# A nanobody against a mycobacterial TetR regulator

A tryptophan on a loop between two helices is the landmark of this site on a TetR family transcriptional regulator from Mycobacterium. It shares the loop with a phenylalanine and a valine, while the helices mix acidic and hydrophobic side chains.

Target sequence: MSNVLDAISTEHRPVIEQELENRNPALFDELRRTEKPTNEQSDAVIDLLSDALMKTFGPDWVPNDYGLKIERAIDAYLETWPIYR

Starting nanobody (VHH): EVQLVESGGGVVQPGGSLRLSCAASGFTLSDFSNYWYRQAAGIERELIASIPRYDYPHYVDSVKGRFTISRDNSENTMYLQMNSLRAEDTGLYYCAAMKSEDGSDDLTYYWGQGTLVTVSS

This is the structural model for those sequences.
């Protein structure tokens, strides 16, 4: 069974998995058992990644290198799993 | 010429509302991740809200539920609706647009010059 995270490009998947494992391992487990995310699951992923991104801004007021990876991963997730409202 | 221009700042009483605008020229705002920052006197600039290219707004805890970021692509303009304003919201508010290219460490970014918000009784 291909899970939610398997659909995300291999370039951007590791940073998403790392943040999930560190900050919401229960959601990480849910997504590994699910073929398509619910809007609620996707909201939780994007909120988690956006919080992490905001913490990467330094005294120069731009993201550091890790923050740039997160920013690209948010795009990759939403390209794969658009959130319709 | 590439520009970001903030407007809409002013003096408002606590509990009041203001709507800030960030108008872009010379580039398409929605091709970038867009941000609002604020800076109070003597304090480092604080990131308060973001809206990525895929239109999903996010906020820091101190403004969540009170501020709303939005983008009108037809006007090439981003907005920050600020409600339930408090004295601690006083500061200079900046908008920014940022983009990185895949396979590059280079960051393209543009900053506005700021618009002043004063919350006082």
């Amino acid at each position: 069974m291909s899970n939610v995270l398997d659909a995300i490009s291999t370039e951007h998947r590791p940073v998403i998995e790392q943040e999930l494992e560190n900050r919401n391992p229960a959601l990480f487990d849910e997504l590994r058992r699910t073929e398509k995310p619910t809007n609620e699951q996707s909201d939780a992923v994007i909120d988690l990644l956006s919080d992490a991104l905001m913490k990467t801004f330094g005294p120069d007021w731009v993201p550091n290198d890790y923050g740039l990876k997160i920013e690209r991963a948010i795009d990759a997730y939403l390209e794969t799993w658009p959130i319709y409202r | 010429e590439v520009q970001l221009v903030e407007s809409g700042g002013g003096v408002v009483q606590p509990g009041g509302s203001l709507r800030l605008s960030c108008a872009a020229s010379g580039f398409t705002l929605s091709d970038f991740s867009n941000y609002w920052y604020r800076q109070a006197a003597g304090i480092e600039r604080e990131l308060i809200a973001s809206i990525p290219r895929y239109d999903y707004p996010h906020y820091v805890d101190s403004v969540k539920g009170r501020f709303t970021i939005s983008r009108d692509n037809s006007e090439n303009t981003m907005y920050l609706q600020m409600n339930s304003l408090r004295a601690e919201d006083t500061g200079l508010y900046y908008c920014a647009a940022m983009k990185s290219e895949d396979g590059s460490d280079d960051l393209t970014y543009y900053w506005g010059q700021g618009t002043l918000v004063t919350v006082s009784s």

All structures and outcomes here reflect a computed view of the interface, and none was measured in a lab. Numbering is sequential along each chain rather than by an antibody scheme. Each trial was built on and compared with the best design so far, called the reference.

## CDR3 and its neighbouring loops

Trial 1 combined Asp102Gly and Ser104Thr in CDR3, and predicted binding was about the same. Ser104 had made a backbone hydrogen bond to target Arg72, whereas Thr104 bonded to target Asp65 and lay against Leu68. Position 102 only grazed Arg72 either way. Elsewhere, two hydrogen bonds appeared but some packing on the target loop was lost. Neither mutation was kept.

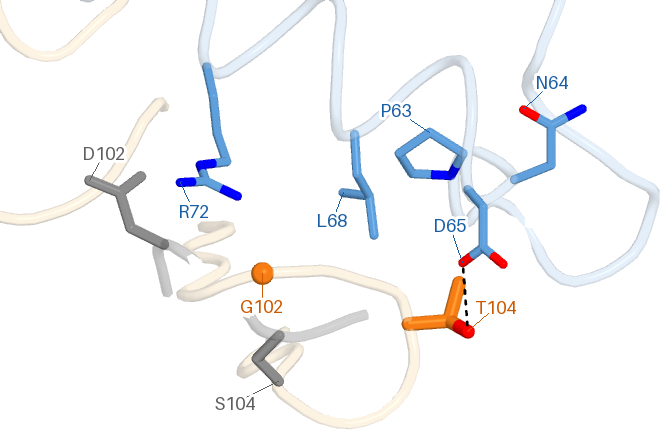
Ser104Thr and Asp102Gly near target Asp65, Leu68 and Arg72, with the old binder overlaid on the new pose, old side chains gray, new ones orange and target residues blue. These views use one predicted model apiece and draw its polar contacts as dashes; the description keeps to bonds found in a majority of the models.

In trial 2, Tyr109Gln left predicted binding essentially unchanged. The CDR3 tyrosine had rested on target Val62, which glutamine hardly reached, so that contact appeared dispensable. The starting design remained the reference.

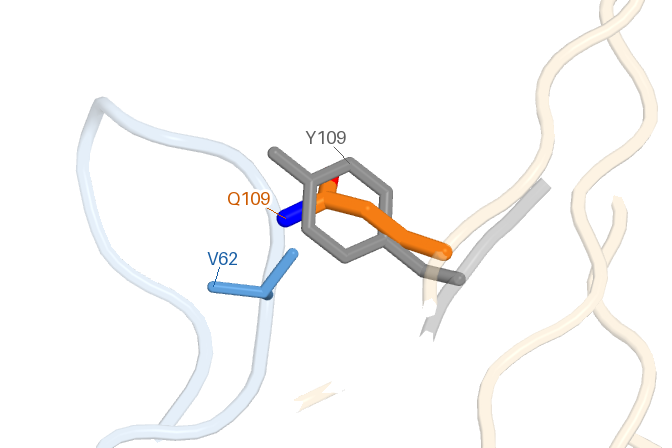
Tyr109Gln beside target Val62.

Trial 3 paired Ser33Arg in CDR1 with Tyr59Phe in CDR2, and made no real difference to predicted binding. Serine's hydrogen bond to target Glu71 gave way to salt bridges with Glu71 and Asp75, while either ring at 59 just brushed target Met54. The cost of desolvating the charges may have offset the new bridges. The pair was dropped.

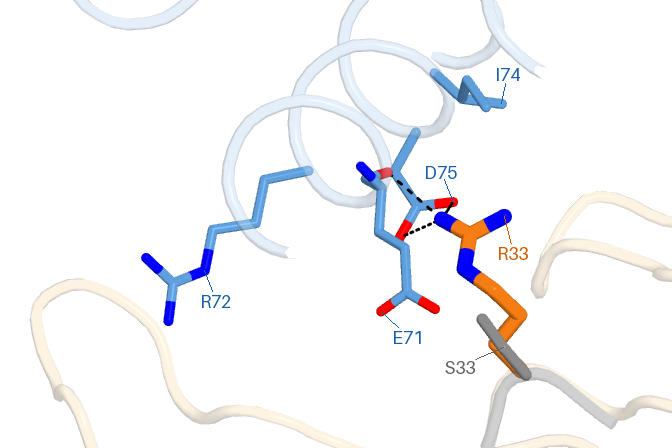
Ser33Arg with target Glu71 and Asp75.

With Tyr54Arg in CDR2 and Met98Phe in CDR3, trial 4 was predicted to bind about as well as the reference, which stayed. Arg54 retained tyrosine's contacts with target Leu78 and Glu79, lost Asp75 and formed no salt bridge. Phe98 added target Pro63 to methionine's partners Phe57 and Val62, but binder Tyr35 came off Phe57.

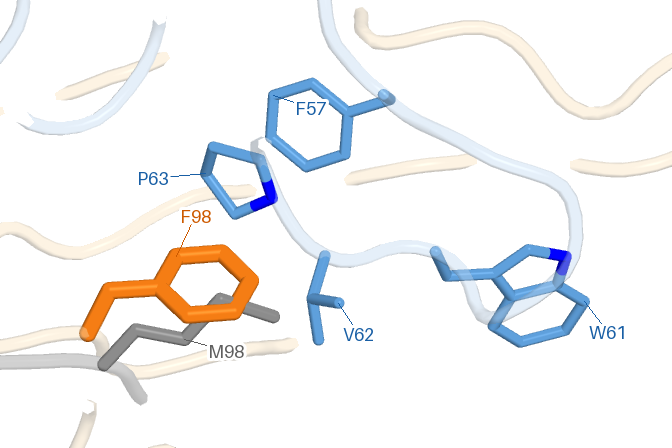
Met98Phe against target Phe57, Val62 and Pro63.

Trial 5 introduced Tyr35Met in CDR1 and Asp102Tyr in CDR3, and predicted binding was weaker. Tyr35 had leaned on target Phe57, while Asp102 had scarcely met target Arg72. The variant could not be placed reliably, so its contacts are unknown. Loss of the aromatic pairing is a plausible cause, but neither mutation was isolated here. Both were discarded.

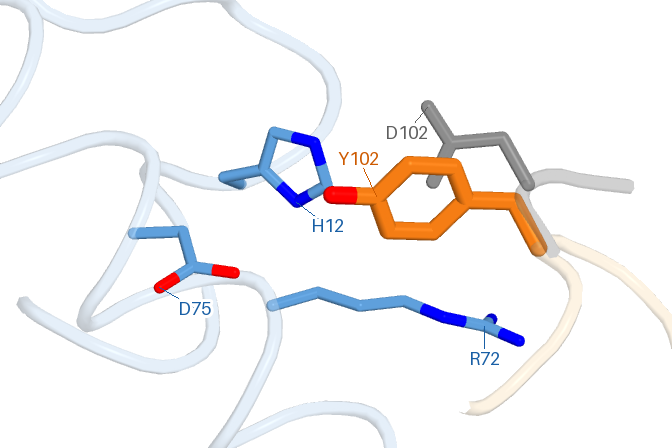
Asp102Tyr near target His12, Arg72 and Asp75.

Trial 6, Tyr54Lys with Tyr109Gln, was predicted to bind better. Lys54 stayed against target Leu78 and Glu79 and added a salt bridge to the latter, while Gln109 again had little contact with target Val62. Since Tyr109Gln alone had been neutral, the lysine probably supplied the gain. Positive charge may not suffice, as the arginine of trial 4 had formed no such bridge. Both mutations entered the reference.

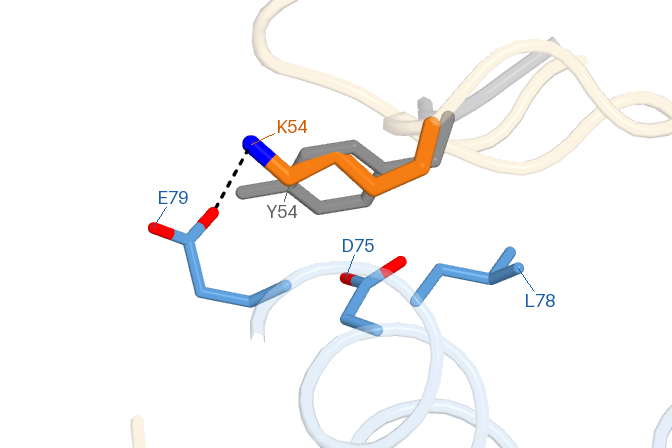
Tyr54Lys with target Asp75, Leu78 and Glu79.

## The target loop and the adjoining helices

Leu107Val, in trial 7, weakened predicted binding and was rejected. This CDR3 leucine had sat against target Val62. The shorter, beta-branched valine might reach less well or alter the loop's shape, but the modelled complex was too uncertain to tell.

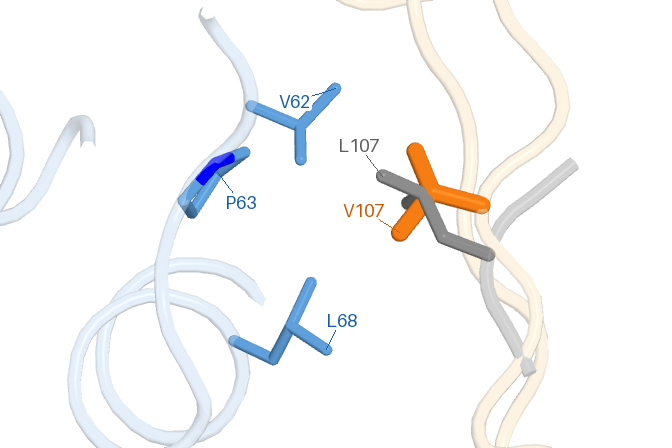
Leu107Val near target Val62, Pro63 and Leu68.

Trial 8 joined Ser33Arg to Met98Tyr, and the design was predicted to bind worse. Arg33 again bridged target Glu71 and Asp75. Tyr98 exchanged methionine's contact with target Val62 for Phe57, Pro63 and a hydrogen bond to Glu71, and binder Tyr56 lost its hold on target Asp43. Two large residues converging on Glu71 may have shifted the binder. Neither was retained.

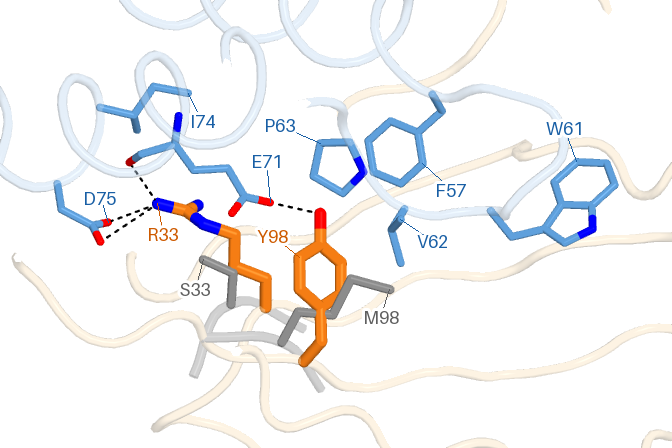
Met98Tyr and Ser33Arg around target Phe57, Pro63, Glu71 and Asp75.

In trial 9, Pro52Met in CDR2 and Ser104Thr in CDR3 made predicted binding far stronger. Proline had touched target Ile74, and methionine reached both Ile74 and Leu53. Position 104 only skimmed target Arg72 before and after. Better filling of the hydrophobic space between the helices is the likelier explanation, although neither mutation was tested alone. This design became the reference.

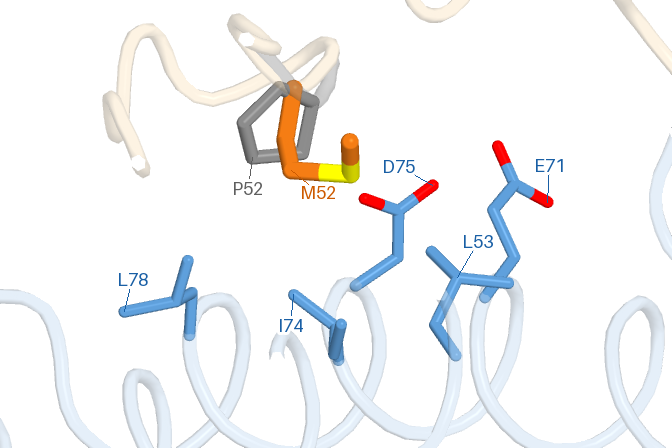
Pro52Met among target Leu53, Ile74 and Leu78.

Trial 10 tested Met98Tyr with Asp102Ser, and predicted binding was far weaker. Tyr98 kept target Val62 and added Pro63 and Glu71, but binder Arg53 lost its salt bridge to Glu71. Ser102 gave up the bridge that Asp102 made to target Arg72 in this reference. Both designs containing Tyr98 had fared worse, which casts suspicion on the tyrosine without isolating it. The reference stood.

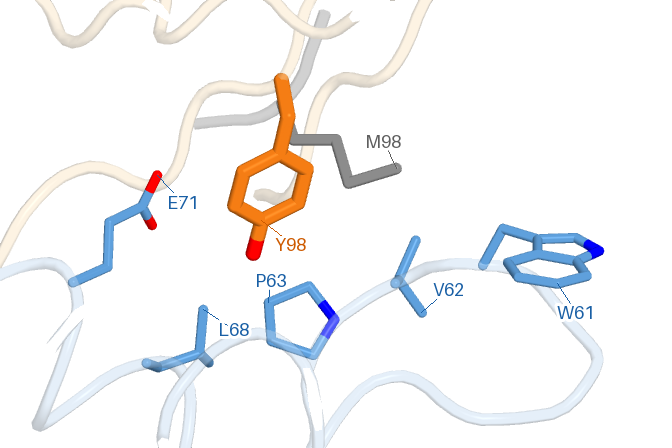
Met98Tyr beside target Val62, Pro63 and Glu71.

## CDR2 along the acidic helix

The binder's Ser50Met mutation in trial 11 left predicted binding about level and was not adopted. Serine had hardly touched target Met54, whereas methionine nestled against the target's Ser50, Leu53 and Met54. Framework Tyr37, however, lost contact with target Phe57, so one patch of packing may have been traded for another.

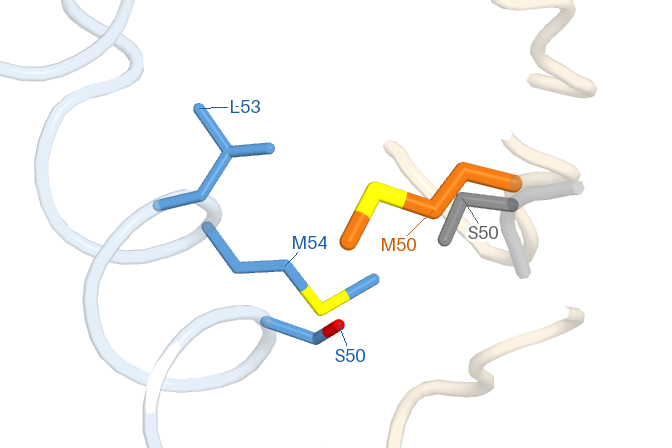
Binder Ser50Met facing target Ser50, Leu53 and Met54.

Trial 12 made Tyr56Lys, and the result was predicted to bind far worse. Tyrosine had hydrogen-bonded to target Asp43 and covered Ile46 and Ile83. Lysine formed salt bridges with target Asp43 and Asp47, but lost Ile83 and brought its charge close to Arg85. Despite the nearby acids, this spot seemed to prefer a broad ring with a polar tip. Tyr56 stayed.

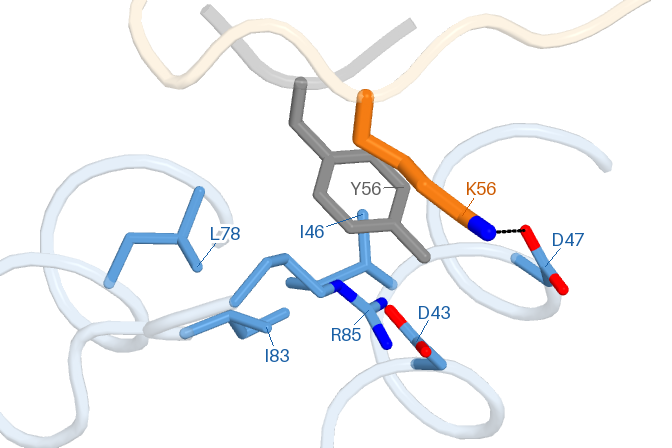
Tyr56Lys among target Asp43, Ile46, Asp47, Ile83 and Arg85.

## CDR1 and the tip of CDR3

Ser33Asp and Ser100Gly, in trial 13, gave much weaker predicted binding. Asp33 replaced a hydrogen bond to target Glu71 with a neighbouring negative charge. Gly100 lost serine's packing on target Leu68 and its hydrogen bond to Arg72, and binder Met52 slipped off target Leu53. Repulsion and lost packing could both have contributed, and the pair was set aside.

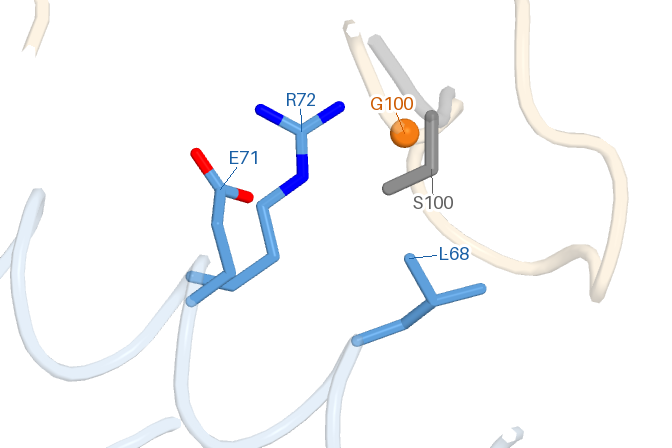
Ser100Gly near target Leu68, Glu71 and Arg72.

In trial 14, Tyr35Thr was predicted to bind far worse and was discarded. No dependable arrangement of the complex emerged. Still, this single mutation, together with trial 5, suggested that the tyrosine ring against target Phe57 was hard to replace.

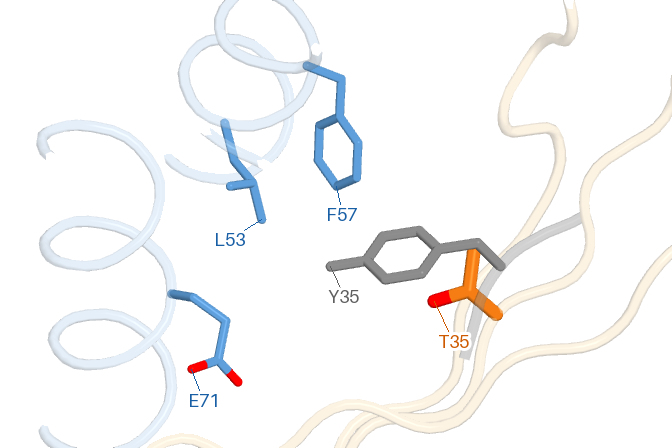
Tyr35Thr near target Leu53, Phe57 and Glu71.

Trial 15 combined Met98Phe and Asp102Glu, with no appreciable change in predicted binding. Phe98 extended the contact with target Val62 to Phe57 and Pro63. Glu102 lost the salt bridge to target Arg72, hydrogen-bonded to His12 and approached the like-charged Glu11. Gains and losses may have cancelled, and the reference was unchanged.

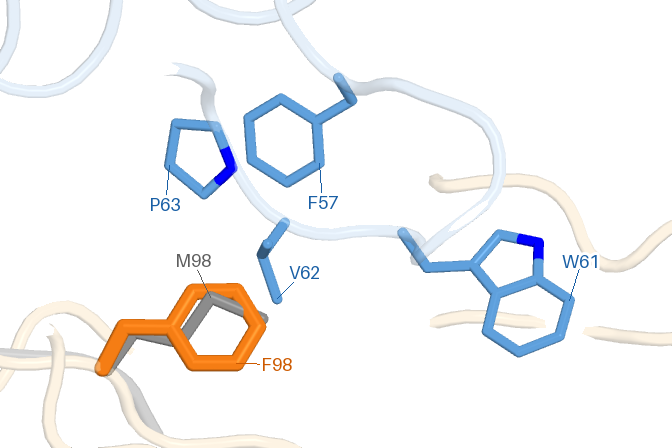
Met98Phe with target Phe57, Trp61, Val62 and Pro63.

Trial 16 tried Asp102Gly alone, and predicted binding was stronger. A backbone hydrogen bond to target Arg72 replaced the salt bridge. Binder Thr104 gained contacts with target Asn64 and Asp65, although binder His58 and Ser100 each lost a hydrogen bond. Glycine may have let CDR3 settle differently. It had brought no gain in trial 1, so the benefit probably depended on the intervening mutations. It was kept.

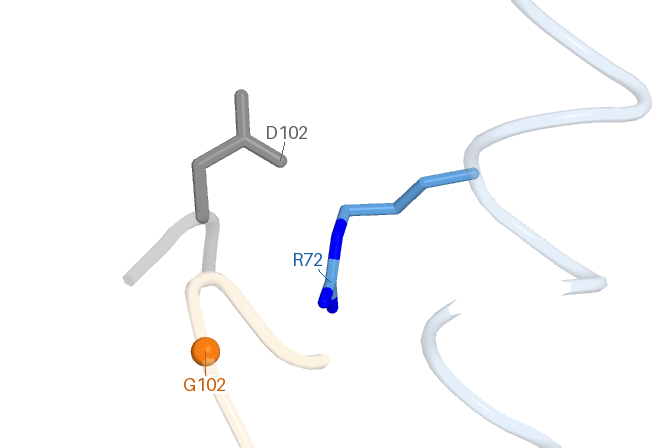
Asp102Gly beside target Arg72.

## The whole interface

The best design carried Pro52Met, Tyr54Lys, Asp102Gly, Ser104Thr and Tyr109Gln. It was predicted to bind far better than the start, with a confidently modelled interface.

Final sequence: EVQLVESGGGVVQPGGSLRLSCAASGFTLSDFSNYWYRQAAGIERELIASIMRKDYPHYVDSVKGRFTISRDNSENTMYLQMNSLRAEDTGLYYCAAMKSEGGTDDLTQYWGQGTLVTVSS

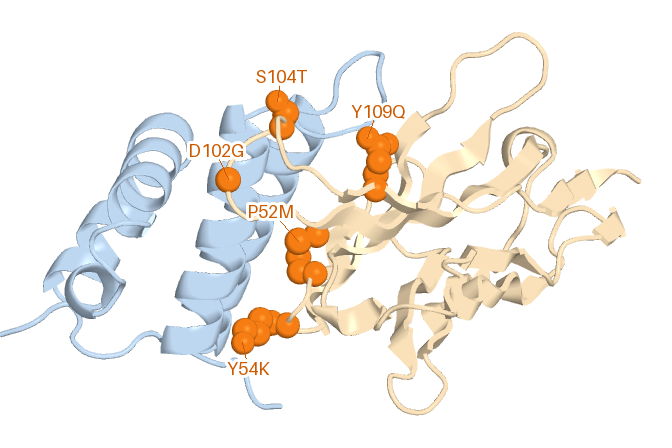
The final complex, with the target pale blue, the binder pale orange and side chains that differ from the start as orange spheres.

The predictions favored hydrophobic cover for the target loop: binder Tyr35 on target Phe57 and binder Leu107 on target Val62. Framework Tyr37, Arg45, Leu47 and Trp111 also covered target Phe57 and Trp61, but were never varied.

Along the helices, they favored an aromatic residue with a hydroxyl at binder position 56 and, probably, a long hydrophobic side chain at 52 and lysine at 54, although the lysine's salt bridge was absent from the final model. Binder Ser33 and Arg53 supplied polar partners for target Glu71, with Arg53 also bridging Asp75. In this setting CDR3 did best with glycine at 102, while position 109 did not need a ring.

The predictions argued against shrinking binder positions 35 or 107 and against lysine at 56. Less certainly, because they came in pairs, they disfavored aspartate at 33, glycine at 100 and tyrosine at 98. Extra salt bridges alone were a poor guide to predicted binding, even on this acidic surface.